Interviewer: The target is a Tumebacillus protein containing an RNA polymerase sigma factor 70 region 4 type 2 domain, and the binder is a nanobody.

Target: MGMVKRDIDKGRRMADVFDYGSTAALKTALRSLHKLRLSAEQGCPTAQAILIDLKTALGEYKSDEVLGRVVVTDRQKEAIVLHLIDDRSLQETAQLLGVDPTAISHRVASGLKRMMHFLQTGRAA

Starting nanobody: DVQLQESGGGLVQAGGSLRLSCAASGSTSGIAVRGWWRQAPGKEREFVARIDRSGDTKLADSVKGRFTISIDSAENTLALQMNRLKPEDTAVYYCFAVKWTLYWGQGTQVTVSS

Here is the predicted structure of the unmutated complex.
Amino acid sequence: MGMVKRDIDKGRRMADVFDYGSTAALKTALRSLHKLRLSAEQGCPTAQAILIDLKTALGEYKSDEVLGRVVVTDRQKEAIVLHLIDDRSLQETAQLLGVDPTAISHRVASGLKRMMHFLQTGRAA
Amino acid sequence: DVQLQESGGGLVQAGGSLRLSCAASGSTSGIAVRGWWRQAPGKEREFVARIDRSGDTKLADSVKGRFTISIDSAENTLALQMNRLKPEDTAVYYCFAVKWTLYWGQGTQVTVSS
């Protein structure tokens, strides 16, 4: 855990770039998720920490399921994954999921709000 | 990573039935939605059906009342029951799953003869 102290210092500077207090910063982090996965595989501790935060907010870990509270709904998650992480247009995302593009836009916006609240407070909305 | 494998396609006469299966393996926790697309020759891929982890489903209008989507979480297997098949249902059917990215299988051919 000695590496954790140095990683925390690097993470604090990276946290200034990935400010979870704004929707724009969260969108940037999500659009970079596949780059973060590659960096984490190469051993970058900052990328590993950011990836854990994003995965936790998207409901990856068992503790979210055990508490019976999810940060985002499945419909919000599928919209965020296809539109932001996979960089598909609202129209393509809507076509793939069999829904209206307006619904995708609303689900992304509301899902981002829930993710930001969780990342700032540690509590699901 | 998630691996998806379709099975159950084939040739059937109009009015007949088929049941498609899609086995998911690998790191499958956190999959938000699973479903099916299909693509006929010379046409764009179209949505057929989806189901989320709570069991909420949506089917395309063209297949409502004829197709049923279900998941066996104990066996991690998605199914599409296709009844009263029409020649218009002829297509390659792809299973998909959404987790951290879109995953889909290699497809299984369904051919409905008149």

How does it sit?

Designer: Numbering each chain sequentially, CDR1 and CDR2 meet the charged helix around target D74, K77 and E78. CDR3 reaches target E60, L82 and D86, and the framework covers target L96 to G98. These structures and binding effects are model predictions, so experiments could disagree. Each variant is compared with the parent, the best design so far.

Interviewer: Binder G30's backbone hydrogen-bonds to target K77, and binder A32 rests on target D74 and K77. Could G30N+A32V cost some grip?

Designer: No, the predicted grip barely changes, and the parent stays. N30 bonds to target E60's backbone instead, and V32 keeps alanine's partners. Binder D52 gains a salt bridge as R50 loses one, so the changes may cancel.

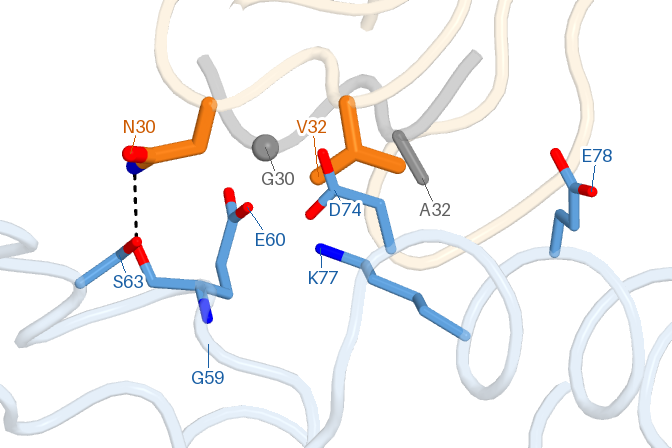
G30N+A32V near target E60, D74 and K77, with old side chains gray, new ones orange and target residues blue. These views use one predicted model apiece and draw its polar contacts as dashes; the text counts only contacts that most of the models share.

Interviewer: Binder R53 salt-bridges target E65 and D74, while binder L102 touches target L82 and bonds through its backbone to target D86. What's the verdict on R53K+L102Q?

Designer: Unfavorable: much weaker predicted binding, with no reliable pose. Lysine may not reproduce arginine's bonding, and glutamine may suit a greasy neighbor poorly.

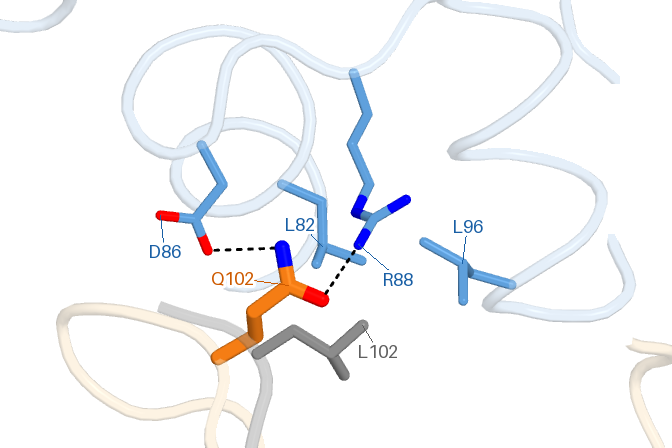
L102Q near target L82 and D86.

Interviewer: V33T+L102Y changes that leucine and a valine lying against target E78. Is it predicted to bind more strongly?

Designer: No, more weakly. T33 hydrogen-bonds to target E78, and Y102 touches target L82 and L96 but loses the backbone bond to target D86, which may outweigh the gains.

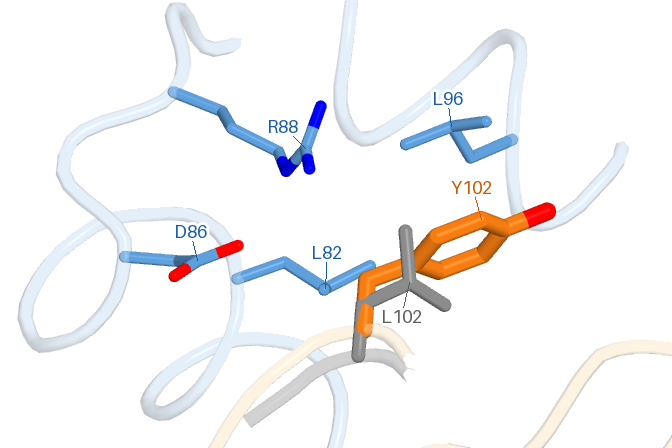
L102Y near target L82, D86 and L96.

Interviewer: Binder S29 has no steady contact, and binder K58 lies against target G98 and V99. Does S29Y+K58Q reduce affinity?

Designer: No, predicted affinity increases, making this the parent. Y29 lies across target E60, Y61, K62 and E65, hydrogen-bonding to E65, while Q58 bonds to target G98's backbone. The ring plausibly covers unused surface, though either swap could contribute.

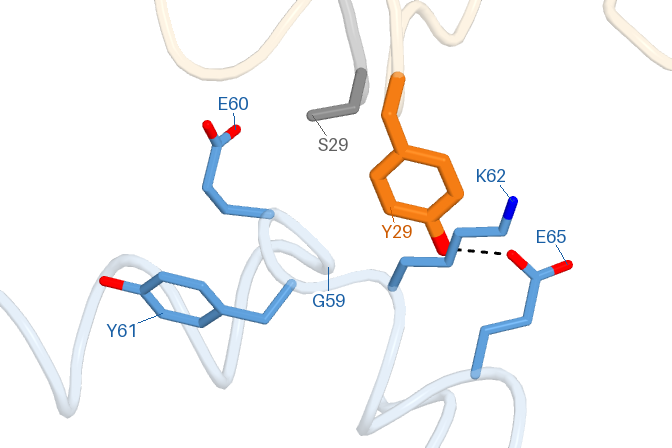
S29Y near target E60, Y61, K62 and E65.

Interviewer: Y29R+W100Q replaces that tyrosine and a tryptophan touching target L33, R37, K55 and E60. Could it cost grip?

Designer: Yes, the predicted grip loosens sharply, and no convincing pose emerges. Flexible polar chains may poorly replace the rings' combined packing.

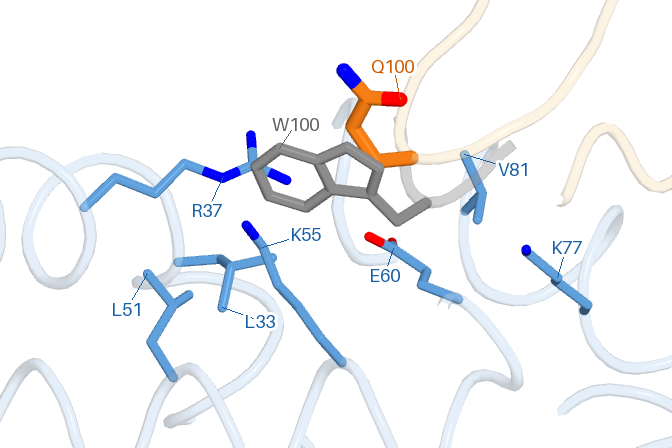
W100Q near target L33, R37, K55 and E60.

Interviewer: And the verdict on Y29F+W100Y, at those same sites?

Designer: Unfavorable: far weaker predicted binding, in a different pose. F29 has no steady partner, and Y100 sits against target D74, K77, E78 and V81. Keeping rings apparently isn't enough to preserve the arrangement.

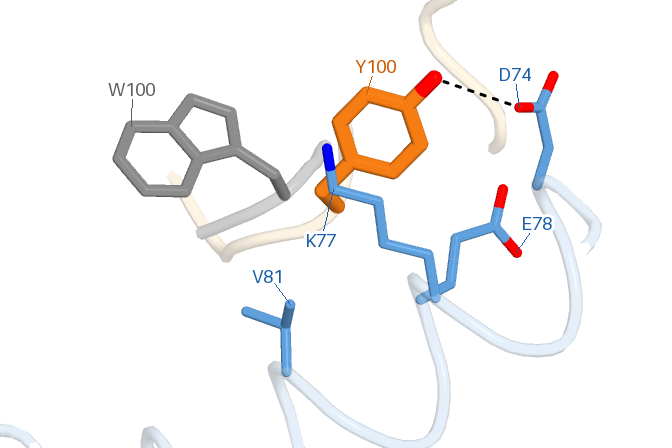
W100Y near target D74, K77, E78 and V81, with the parent laid onto the variant's pose.

Interviewer: Y29S+T101V changes the tyrosine by target E65 and a threonine grazing target L33, H34, V81 and I85. Is stronger binding predicted?

Designer: No, it appears weaker. S29 makes no steady contact and V101 still only grazes the target, so the lost tyrosine contacts are a plausible cause.

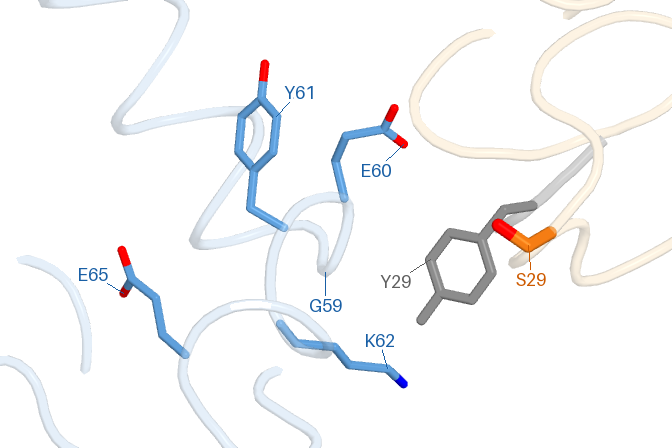
Y29S near target E60, Y61, K62 and E65.

Interviewer: Binder R50 salt-bridges target E78, close to positive target R75 and R107. Binder D52 only brushes that R75. Does R50H+D52F reduce affinity?

Designer: Yes, predicted affinity decreases. F52 lies against target D74, R75 and E78, but H50 hardly reaches E78. Ring packing seems a poor trade for a charge pair here.

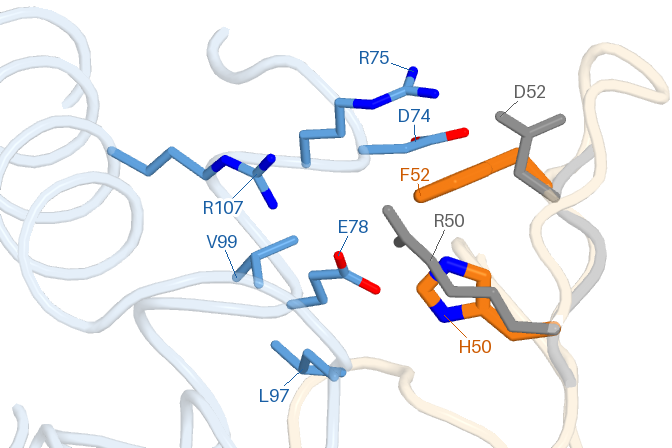
R50H+D52F near target D74, R75 and E78.

Interviewer: Binder V98 nestles against target E78 and V81, and binder Y29 covers the target's E60 loop. Could Y29P+V98T cost grip?

Designer: Yes, the predicted grip loosens greatly, leaving no dependable pose. Proline may distort CDR1, while threonine brings a hydroxyl to a partly greasy patch.

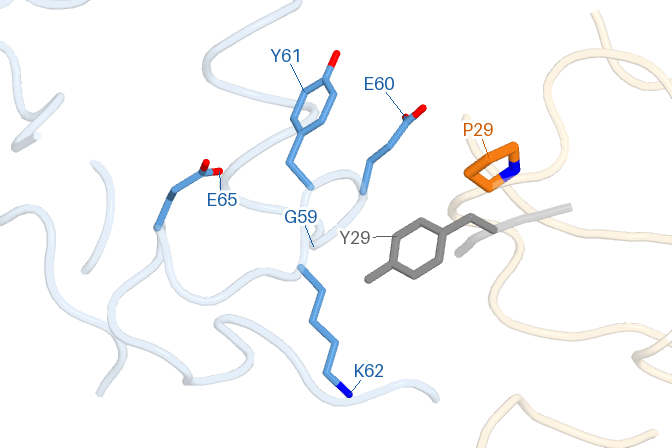
Y29P near target E60, Y61, K62 and E65.

Interviewer: Binder V33 touches target E78, and binder K99 salt-bridges target E60. What's the verdict on V33I+K99V?

Designer: Unfavorable: much weaker predicted binding. I33 keeps its partner, while V99 touches target E60 without pairing charges. That lost bridge may matter, though crowding by isoleucine is also possible.

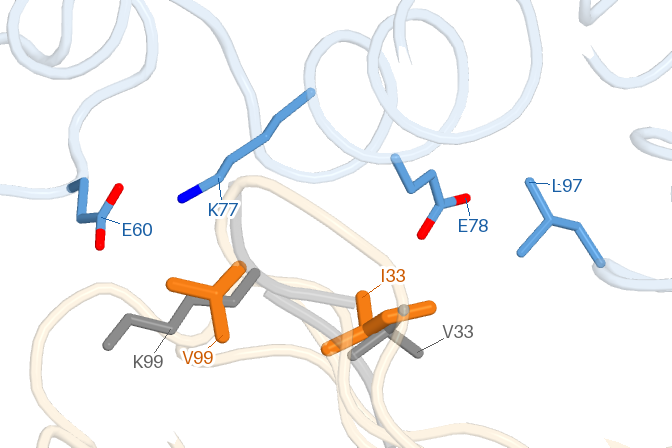
V33I+K99V near target E60 and E78.

Interviewer: G30W+A32R changes the small residues by target D74 and K77. Is it predicted to bind more strongly?

Designer: No, far more weakly, with no trustworthy pose. These positions tolerated modest growth earlier, but such bulk may not fit.

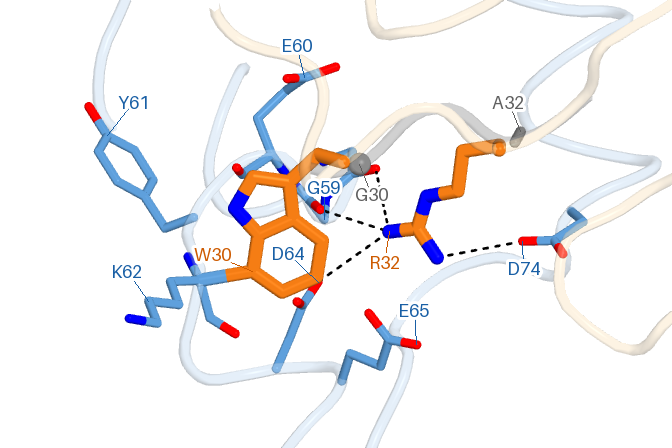
G30W+A32R near target E60, E65 and D74.

Interviewer: Binder R50 and R53 pair with target E78 and D74, respectively. Does R50F+R53Y reduce affinity?

Designer: Yes, predicted affinity drops steeply, and the pose is unresolved. Neutral rings probably cannot replace positive charges facing those acids.

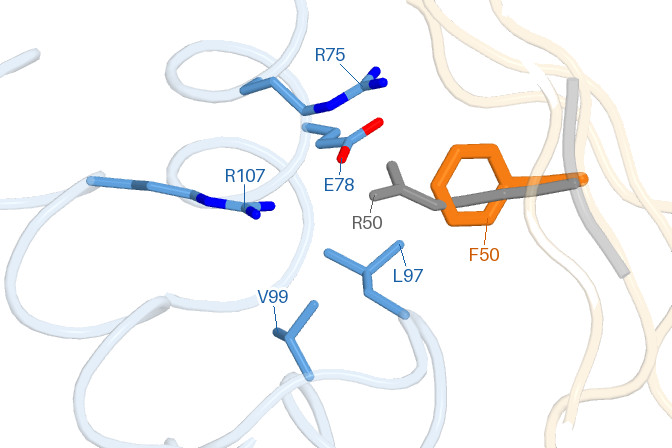
R50F near target R75, E78 and L97.

Interviewer: Binder V98 sits on target E78 and V81, with binder T101 skimming target H34 and its surroundings. Could V98M+T101M cost grip?

Designer: Yes, the predicted grip loosens. M98 adds target L82 and M101 presses on target H34, but binder W37 and F47 lose contacts along target L96 to G98. The longer chains may displace the framework.

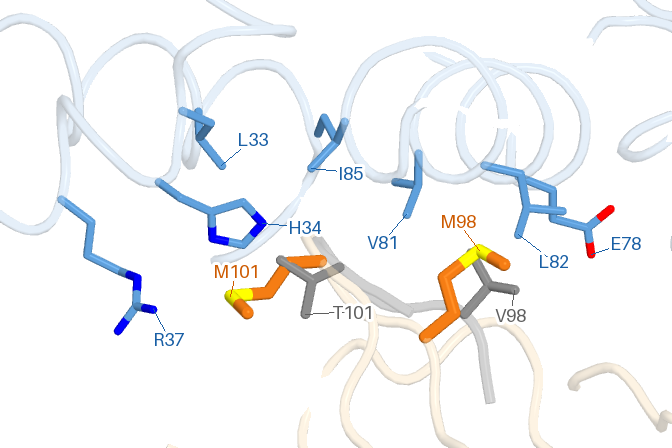
V98M+T101M near target H34, E78, V81 and L82.

Interviewer: Binder Y29 bonds to target E65, and binder L102 touches target L82 and D86. What's the verdict on Y29F+L102W?

Designer: Unfavorable: far weaker predicted binding. F29 keeps the packing but loses the hydrogen bond. W102 touches target L82 and L96, with a backbone bond to target D86. The missing hydroxyl or added bulk may matter, but the contacts hardly explain so large a drop.

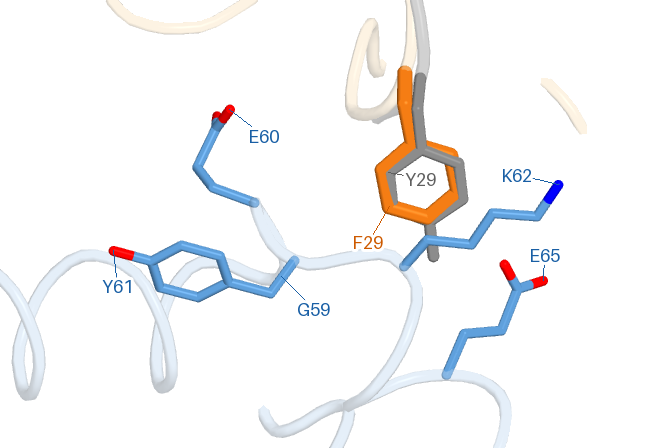
Y29F near target E60, Y61, K62 and E65.

Interviewer: Binder K99 pairs with target E60, and binder W100 spans target L33, R37, K55 and E60. Is K99R+W100D predicted to bind more strongly?

Designer: Yes, it appears stronger and becomes the parent. R99 keeps the bridge, D100 forms one with target R37, and binder T101 bonds to target D86. Matching charges may more than repay the lost ring, though neither swap is isolated.

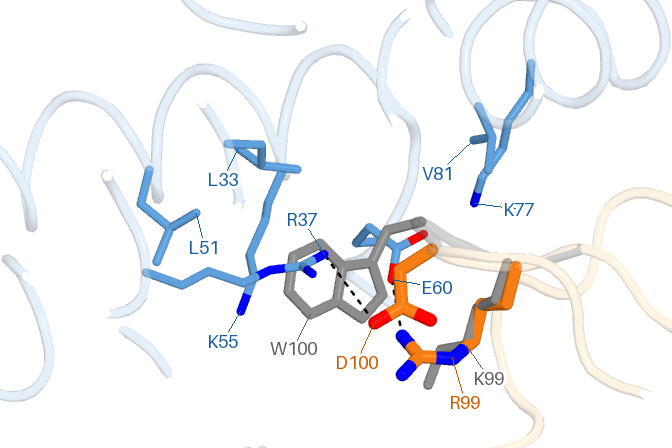
K99R+W100D near target R37, K55 and E60.

Interviewer: Binder S54 and D56 only brush target D74 and R75, respectively. Does S54D+D56S reduce affinity?

Designer: No, predicted affinity increases, so this becomes the parent. Neither new residue has a steady contact. Binder R45 gains a backbone bond with target Q95 while binder R53 loses one with target D74, leaving the improvement unexplained.

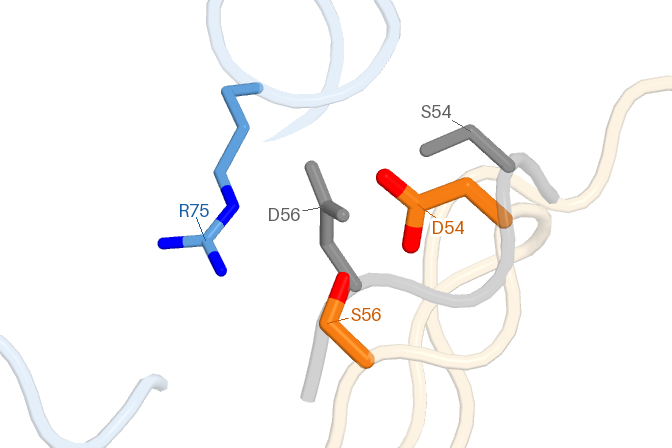
S54D+D56S near target R75.

Interviewer: Binder F96 grazes target L96 and L97, and binder V98 now rests on target E78, V81 and L82. Could F96W+V98N cost grip?

Designer: Yes, the predicted grip loosens severely, with no credible pose. Asparagine may suit that greasy patch poorly, or tryptophan may crowd the interface.

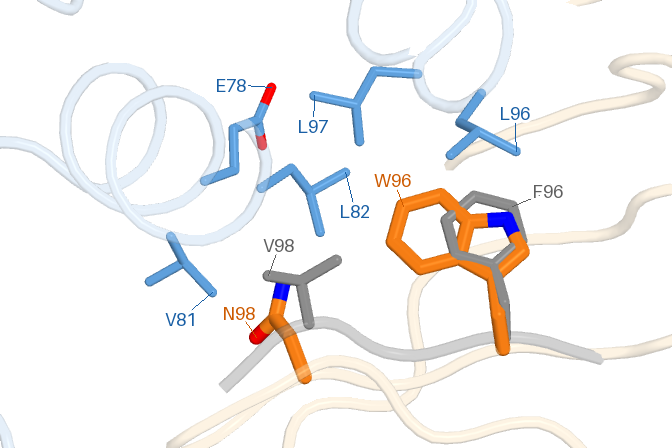
F96W+V98N near target V81, L82, L96 and L97, with the variant laid onto the parent's pose.

Interviewer: Binder A32 touches target D74 and K77, while binder R50 bridges to target E78 and bonds to target L97's backbone. What's the verdict on A32G+R50S?

Designer: Unfavorable: weaker predicted binding. G32 scarcely reaches target D74, S50 bonds to target R75 instead, and binder R99 loses its bridge. The shorter residues probably give up useful packing and charge pairing.

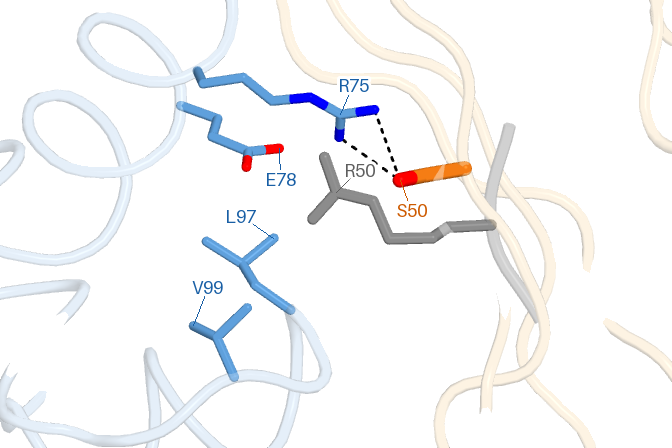
R50S near target R75, E78 and L97.

Interviewer: Binder Y29 covers target E60 to K62 and E65, and binder D100 pairs with target R37. Is Y29S+D100W predicted to bind more strongly?

Designer: No, more weakly. S29 has no steady contact, and W100 lies on target L33, R37 and K55 without the salt bridge. Either loss could be responsible.

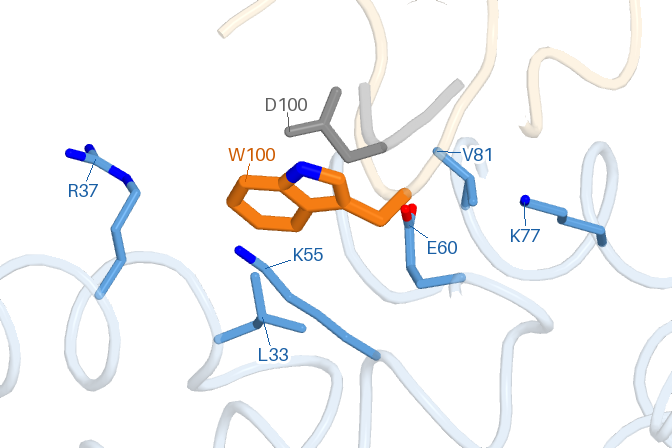
D100W near target L33, R37 and K55.

Interviewer: Which design comes out best?

Designer: The one carrying S29Y+S54D+D56S+K58Q+K99R+W100D. It is predicted to bind far more strongly than the start, with a confidently modelled interface.

Final nanobody: DVQLQESGGGLVQAGGSLRLSCAASGSTYGIAVRGWWRQAPGKEREFVARIDRDGSTQLADSVKGRFTISIDSAENTLALQMNRLKPEDTAVYYCFAVRDTLYWGQGTQVTVSS

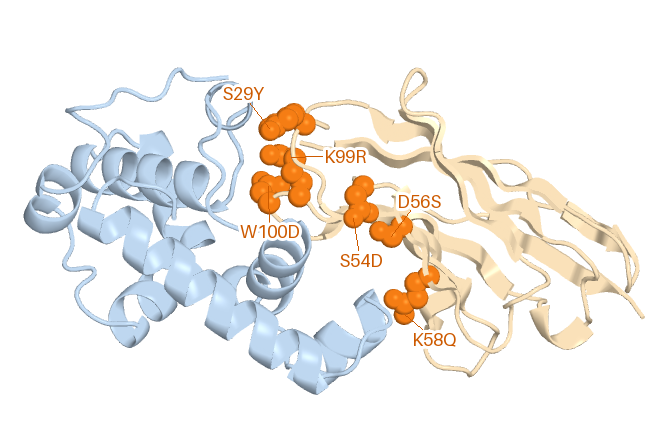
The final complex, with the target pale blue, the binder pale orange and side chains that differ from the start as orange spheres.

Interviewer: What does this target want from a binder?

Designer: The predictions favor matched charges: arginines at binder positions 50 and 53 for target E78 and D74, a positive residue at 99 for target E60, and aspartate at 100 for target R37. They also favor tyrosine at binder 29, offering both a ring and a hydroxyl, small residues at 30 and 32, and compact greasy ones at 33, 98 and 102. Binder W37, F47 and Q58 hold the stretch from target L96 to G98, while T101 and the backbone of L102 bond to target D86.

They disfavor neutralizing those arginines, making binder 98 polar, or adding great bulk at 30, 32 or 102. Since the swaps come in pairs, each preference for a single position remains an inference.